The binder covers a largely helical patch near the N-terminus of a YhcH/YjgK/YiaL family protein from Vibrionaceae. Charged and nonpolar side chains mingle on this surface, with loops on either side. Structure-based predictions supply all the structures and binding effects described here, and none has been measured.

The target sequence is MIIGDIQKLNKTPFADIIARVMALNPRTLEPGIHKLDGENLFINRVDGETRDFKASQSEIHQQYFDIHLVLEGIEKIGFAIPQADENFMAYSEFNNDCELSSDVIEEQFITLNAGQFFVIEPGIWHRPMLVVAEKESIKKVVIKINKNLI

The starting design, a 92-residue minibinder, is METLKQRIRRLVLEAFIKNYSKEEQKKLIEAFKKHREEFKKLDLDKMSDEELDELFKKFLKENNIKLPPDYQPFGYFFYIIIVYMLEKLDNQ

Here is the predicted structure of the unmutated complex.
């Protein structure tokens, strides 16, 4: 798990991929999925509104890294390392590479301003799009990187 | 055969040069050829993002090439472009 800034990419993990995404000028992209290398590398361009914790779920992935990069606005993201006995909670089949839970144990939180990003490896619970103070509009990208590329 | 790292860096360059006309793309290629030996002497891996950004601005100014409007240069972005272009020129 790494927190970074697009203005200081040198020696950042995935710096080449983040640079590739920024070269698309992502603020100008339509919301939705944009494939950069098929299922190996794609982004979800998001226009949305931050949400209250009670209205949210945490998600976990097995196959993909997530990079959450804020383009405009501010986002709070919850995250948690799975407990030792949660290995049975991983799904046996790929179902859009996602499992959900409203309740995760020992959840921690970070805040991203515009230009900041959070790299989340597979197997880490994360709860994006949380309000910091009030519900606000947000523009962001979620970069999905197949772990087999690494 | 192209590695994943080379592919990603090629796509960065292609996204950059699409901002320029074919005539301007020729100027960019010739500018990279002109500065090839100069870039090889630099320790690019040790340069800060700010130093790389200043190098980019100097390169463009010396070759009478303008940035597109609303371009947000990352110093690391220019590092990718230099490294890829040097590799491409060495293989031709």
């Amino acid at each position: 798990m790494i927190i970074g800034d697009i203005q200081k990419l040198n020696k950042t993990p995935f710096a080449d991929i983040i640079a590739r995404v920024m070269a698309l000028n992502p603020r100008t992209l339509e919301p939705g999925i944009h494939k950069l290398d098929g299922e190996n590398l794609f982004i979800n361009r998001v226009d949305g509104e931050t949400r209250d914790f009670k209205a949210s779920q945490s998600e976990i992935h097995q196959q993909y890294f997530d990079i959450h990069l804020v383009l405009e606005g501010i986002e709070k993201i919850g995250f948690a390392i799975p407990q030792a006995d949660e290995n049975f909670m991983a799904y046996s089949e790929f179902n859009n590479d996602c499992e959900l839970s409203s309740d995760v144990i020992e959840e921690q939180f970070i805040t991203l301003n515009a230009g900041q990003f959070f790299v989340i490896e597979p197997g880490i619970w994360h709860r994006p799009m949380l309000v910091v103070a009030e519900k606000e509009s947000i523009k962001k990208v979620v970069i999905k990187i197949n772990k087999n590329l690494i | 055969m192209e590695t994943l790292k080379q592919r990603i860096r090629r796509l960065v360059l292609e996204a950059f040069i699409k901002n320029y006309s074919k005539e301007e793309q020729k100027k960019l290629i010739e500018a990279f050829k002109k500065h090839r030996e100069e870039f090889k002497k630099l320790d690019l891996d040790k340069m800060s993002d700010e130093e790389l950004d200043e190098l980019f601005k100097k390169f463009l100014k010396e070759n009478n090439i303008k940035l597109p409007p609303d371009y947000q240069p990352f110093g690391y972005f220019f590092y990718i472009i230099i490294v890829y272009m040097l590799e491409k020129l060495d293989n031709q």

The binder meets the target mainly through its first and fourth helices, with help from its third helix and loops. Each mutant is built on, and compared with, the best design so far, called the template.

The double mutant R9L/L11M alters the binder's first helix, where Arg9 forms a salt bridge with target Asp16 and Leu11 rests against target Arg20. The prediction is a loss of affinity. No reliable binding arrangement emerges, and the template stays. Leucine cannot pair with a carboxylate, which may explain the loss, although either mutation could contribute.

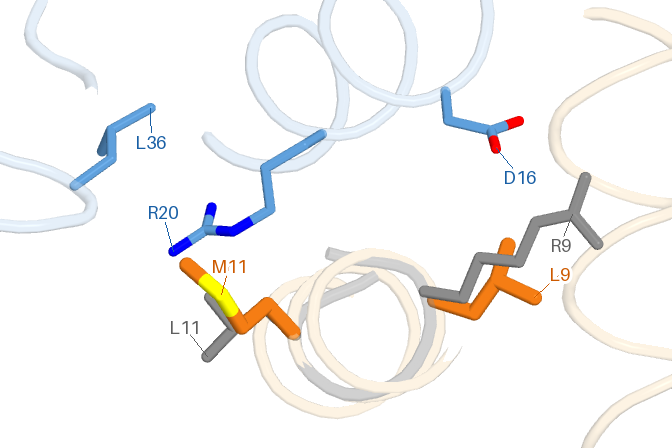
R9L/L11M near target Asp16, Arg20 and Leu36, with old side chains in gray, new ones in orange and target residues in blue. These views use one predicted model apiece and draw its polar contacts as dashes; the text counts only contacts that most of the models share.

F56L changes a phenylalanine in the binder's third helix that has no lasting contact with the target. The likely effect is that binding gets neither stronger nor weaker. Leucine also stays clear of the interface, which probably accounts for the tie, and Phe56 is retained.

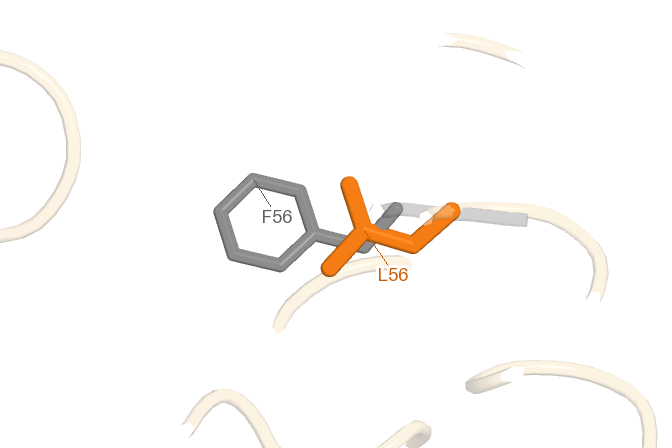
F56L, with no target residue close enough to be drawn.

In the binder's fourth helix, I80F replaces an isoleucine lying against target Asp16. The computed verdict is that it destabilizes binding. The mutant cannot be placed on the target with confidence and is set aside. A rigid aromatic ring may be too bulky for this spot.

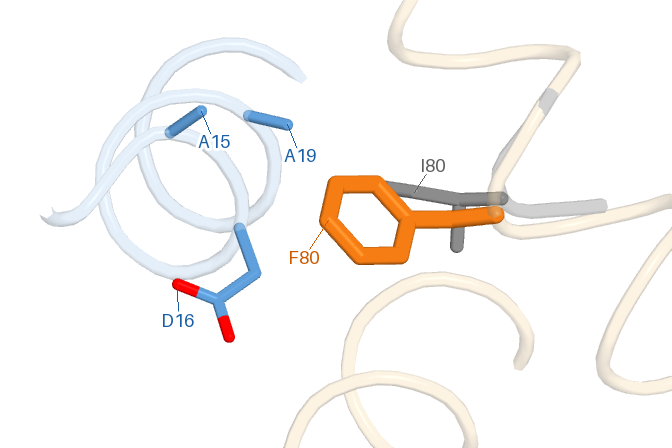
I80F beside target Ala15, Asp16 and Ala19.

Y76L acts on the same helix. Binder Tyr76 touches target Leu9, Asn10, Ala15 and Asp16, and also hydrogen-bonds to Asp16. This mutant is classed as affinity-lowering in the predictions. Its position on the target is uncertain, and tyrosine stays. Leucine is hydrophobic but has neither the broad ring nor the hydroxyl, so it probably cannot serve the same partners.

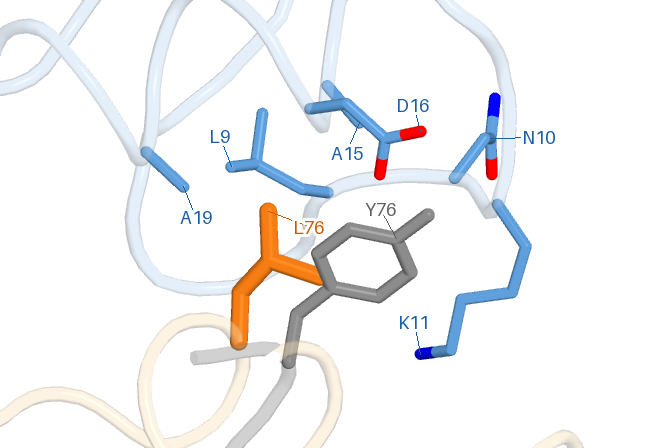
Y76L among target Leu9, Asn10, Lys11, Ala15, Asp16 and Ala19.

D45E/Y76V exchanges that tyrosine together with binder Asp45, a loop residue that only grazes target Asn10 and Lys11. With these changes, the predicted affinity falls. No dependable complex is obtained, and neither mutation is kept. Given the Y76L result, removal of the tyrosine is the likelier cause, though the effect of Glu45 is not separated.

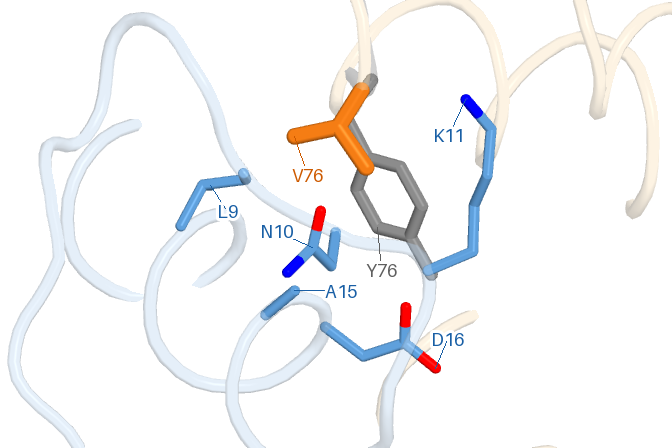
Y76V near target Leu9, Asn10, Lys11, Ala15 and Asp16.

V12T swaps a methyl group for a hydroxyl in the binder's first helix, where Val12 lies against target Arg20. The mutant is expected to bind more tightly than the template, and it becomes the new template. Thr12 keeps the same contact. A polar group of similar size may suit the charged surroundings, but the contacts themselves do not explain the gain.

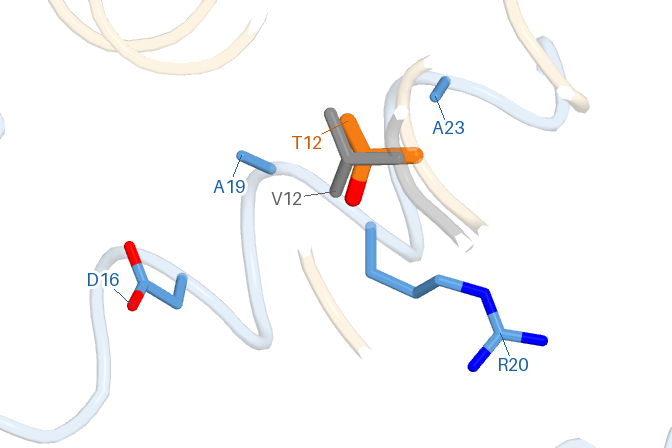
V12T beside target Asp16, Ala19, Arg20 and Ala23.

D49N/F74P changes two separate sites. Asp49, in the binder's third helix, touches target Gln7 and Lys8 and hydrogen-bonds to the Leu9 backbone, while binder Phe74, in a loop, meets target Ile6, Leu9, Ala19 and Met22. Predicted affinity is about level, so the template is unchanged. Asn49 touches and hydrogen-bonds to Gln7, and Pro74 reaches only Met22. Binder Tyr76 and Tyr79 pick up target Lys11, while binder Ala15 leaves target Ala23. These gains and losses may roughly cancel.

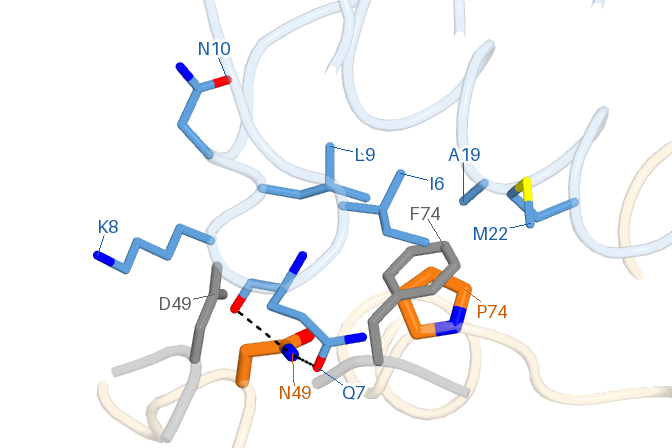
D49N/F74P with target Ile6, Gln7, Lys8, Leu9, Asn10, Ala19 and Met22.

R9N alters only the binder arginine that pairs with target Asp16. Its likely effect is weaker binding. The model finds no convincing placement, and Arg9 remains. Asparagine is polar but short and neutral, which suggests that hydrogen-bonding ability alone cannot replace the salt bridge.

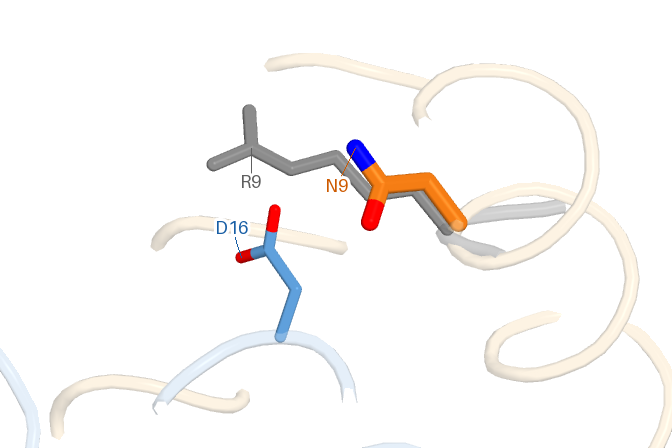
R9N opposite target Asp16.

R9S puts a small hydroxyl side chain in place of the same Asp16 partner. The computed verdict is that binding is destabilized. The binding arrangement is again unresolved and the mutant is dropped, plausibly because serine also lacks arginine's reach and charge.

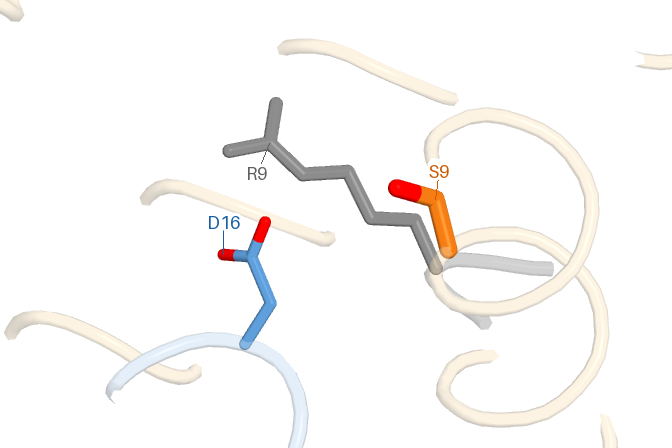
R9S opposite target Asp16.

F77L substitutes leucine for a phenylalanine in the binder's fourth helix that rests on target Ala23. The predictions class it as strongly affinity-enhancing, and it joins V12T in the template. Leu77 makes only glancing contact with Ala23, but neighboring Tyr76 now reaches target Ala19. The smaller side chain may let the helix settle more comfortably against these alanines.

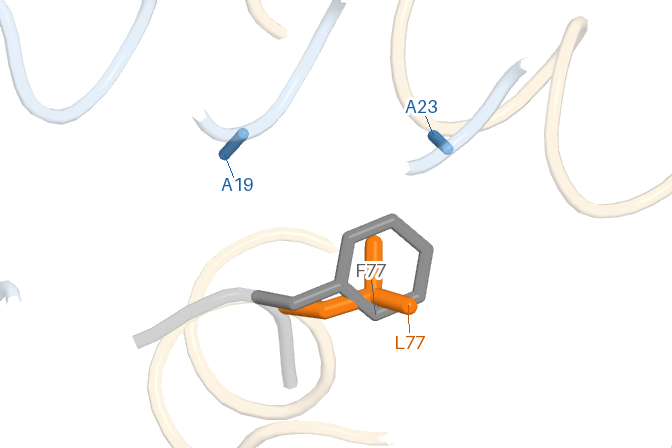
F77L facing target Ala19 and Ala23.

Y76K replaces the binder tyrosine that now spans target Leu9, Asn10, Ala15, Asp16 and Ala19 and still hydrogen-bonds to Asp16. Through this change, the modelled affinity falls steeply. No trustworthy complex results, and Tyr76 is kept. Lysine could in principle pair with Asp16, but like leucine and valine it probably cannot reproduce the ring's broad packing.

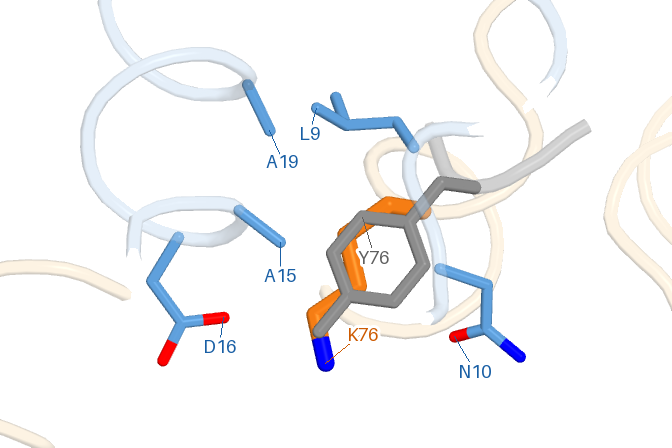
Y76K among target Leu9, Asn10, Ala15, Asp16 and Ala19.

R9S is next made on the template carrying F77L, where binder Arg9 still bridges to target Asp16. The mutant is expected to bind less tightly and is not adopted. Ser9 has no stable contact, and binder Ile8 loses target Ile17. Binder Lys5 takes up a salt bridge with Asp16, and the backbone of binder Met47 hydrogen-bonds to target Asn10, but these apparently do not make up for the arginine.

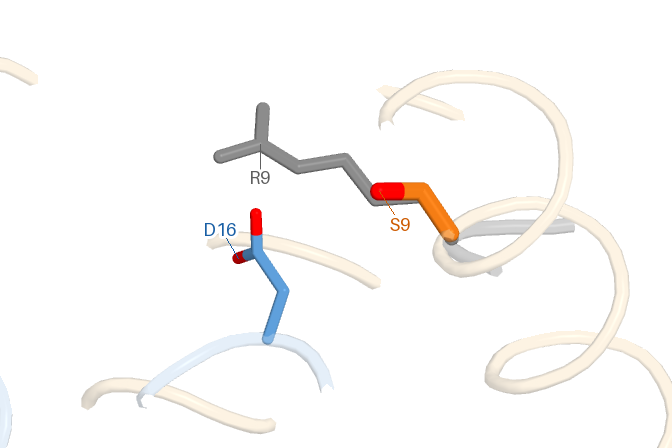
R9S and target Asp16 in the template carrying F77L.

N19Q/F74P lengthens Asn19, a residue of the binder's first helix that hydrogen-bonds to the backbone of target Ala23. It also replaces binder Phe74, which touches target Ile6, Leu9, Ala19 and Met22. The prediction is a gain in affinity, and both mutations enter the template. Gln19 bonds to the backbone of target Leu24 and touches Asn25, while Pro74 keeps all the ring's partners except Ala19. Binder Leu77 now rests on target Ala19 and Ala23, although Tyr76 leaves Ala19 and binder Pro69 and Pro73 lose backbone hydrogen bonds. Glutamine's reach and proline's stiffening of the loop could both help, and neither can be credited alone.

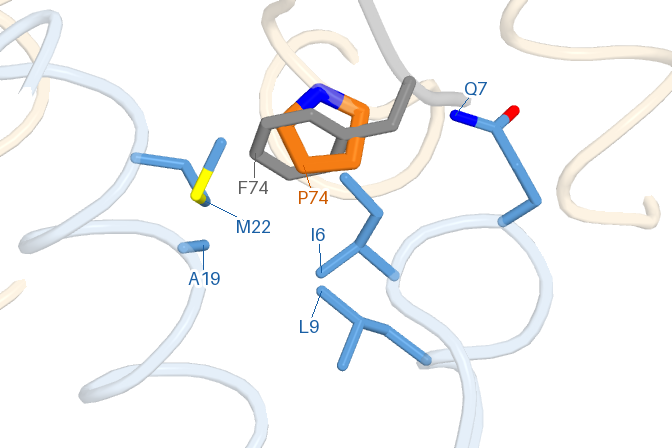
F74P near target Ile6, Gln7, Leu9, Ala19 and Met22.

L4F/Y71F changes Leu4 of the binder's first helix, which touches target Leu149, and the binder's loop residue Tyr71, which lies against target Ala23 and Asn25 and hydrogen-bonds to the Ala23 backbone. Binding is likely to get weaker, so the template stands. Phe4 adds a contact with target Ile17, while Phe71 keeps the packing without the hydrogen bond. Binder Gln19 shifts its bond from target Leu24 to Ala23 and leaves Asn25, and binder Ala15 loses Leu24. Either the missing hydroxyl or the bulkier Phe4 could be responsible.

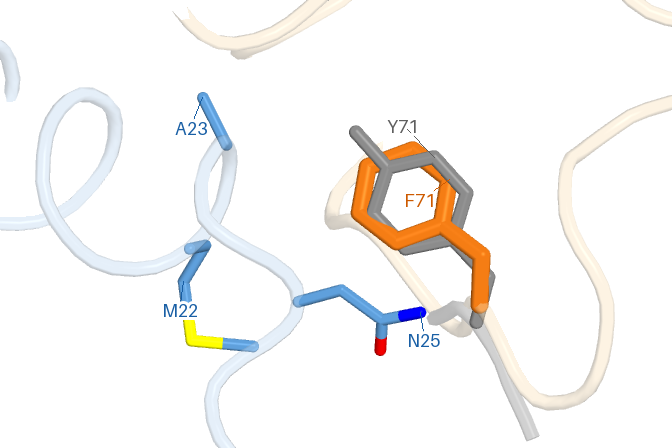
Y71F beside target Met22, Ala23 and Asn25.

D70G/Y71F removes the same hydrogen-bonding hydroxyl along with the side chain of binder Asp70, which brushes target Asn25 and Arg27. The computed verdict is that the pair destabilizes binding, and it is discarded. Gly70 remains peripheral, Phe71 again lacks the bond to target Ala23, and binder Leu77 loses target Ala19. Two losses sharing Y71F suggest that the hydroxyl matters, though glycine may also loosen the loop.

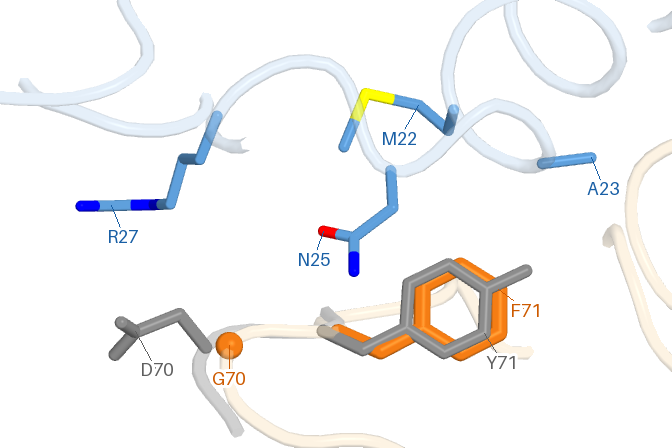
D70G/Y71F near target Met22, Ala23, Asn25 and Arg27.

R9T places a branched, neutral residue where binder Arg9 pairs with target Asp16. It is classed as affinity-lowering in the predictions, and arginine is retained. Thr9 makes no persistent contact, and a new backbone hydrogen bond from binder Met47 to target Asn10 seems insufficient compensation. Every replacement tried here removes the positive charge, the probable common cause.

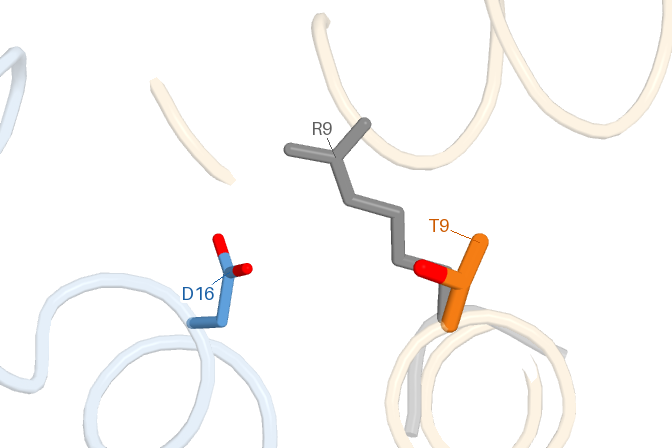
R9T opposite target Asp16.

R7I/Q19G changes two polar residues of the binder's first helix. Arg7 forms a salt bridge with target Asp37, and Gln19 bonds to the Leu24 backbone and touches Asn25. With this pair, the modelled affinity falls sharply, and the template is kept. Ile7 touches target Asp37 and Leu149 but offers no charge, and Gly19 has no lasting contact. Binder Tyr71 also loses its hold on target Ala23, and binder Ala15 leaves Leu24. Removing polar anchors at both ends of the patch probably explains the drop, though their shares are unknown.

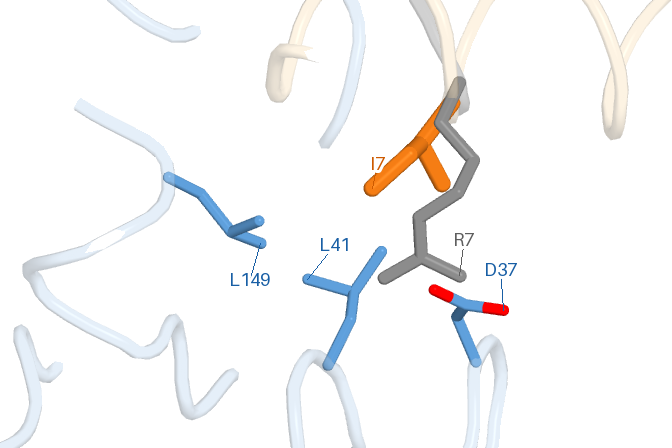
R7I near target Asp37, Leu41 and Leu149, with the old binder laid onto the new pose.

D45E/L77E changes binder Asp45, which skims target Asn10, and binder Leu77, which covers target Ala19 and Ala23. The mutant is expected to bind far less tightly than the template and is rejected. It has no well-defined placement. Pressing a carboxylate against two alanines is the likelier problem, but Glu45 is never tested alone.

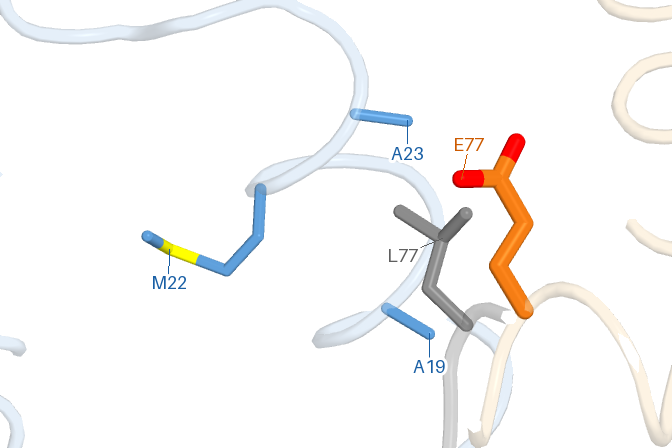
L77E facing target Ala19, Met22 and Ala23.

The best design overall carries V12T/N19Q/F74P/F77L. It is predicted to bind far better than the starting design, with a confidently modelled interface.

Its sequence is METLKQRIRRLTLEAFIKQYSKEEQKKLIEAFKKHREEFKKLDLDKMSDEELDELFKKFLKENNIKLPPDYQPPGYLFYIIIVYMLEKLDNQ

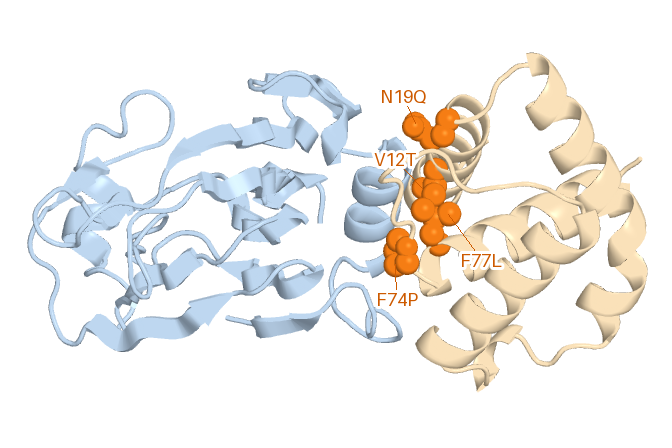
The whole final complex, with the target in pale blue, the binder in pale orange and the side chains that differ from the start as orange spheres.

For this target, the predictions favor a binder that surrounds target Asp16 with a salt bridge from Arg9, a hydrogen-bonding aromatic ring at Tyr76 and a compact hydrophobic side chain at Ile80. They prefer leucine to phenylalanine at binder position 77, over target Ala19 and Ala23, and threonine to valine at position 12, beside target Arg20. Evidence from paired mutations also supports keeping binder Arg7 opposite target Asp37, Gln19 and Tyr71 as hydrogen-bond donors to the target backbone, and Pro74 against target Ile6, Leu9 and Met22. The changes to avoid are neutral residues at binder position 9, nonaromatic residues at 76, a bulky ring at 80 and, probably, a negative charge at 77.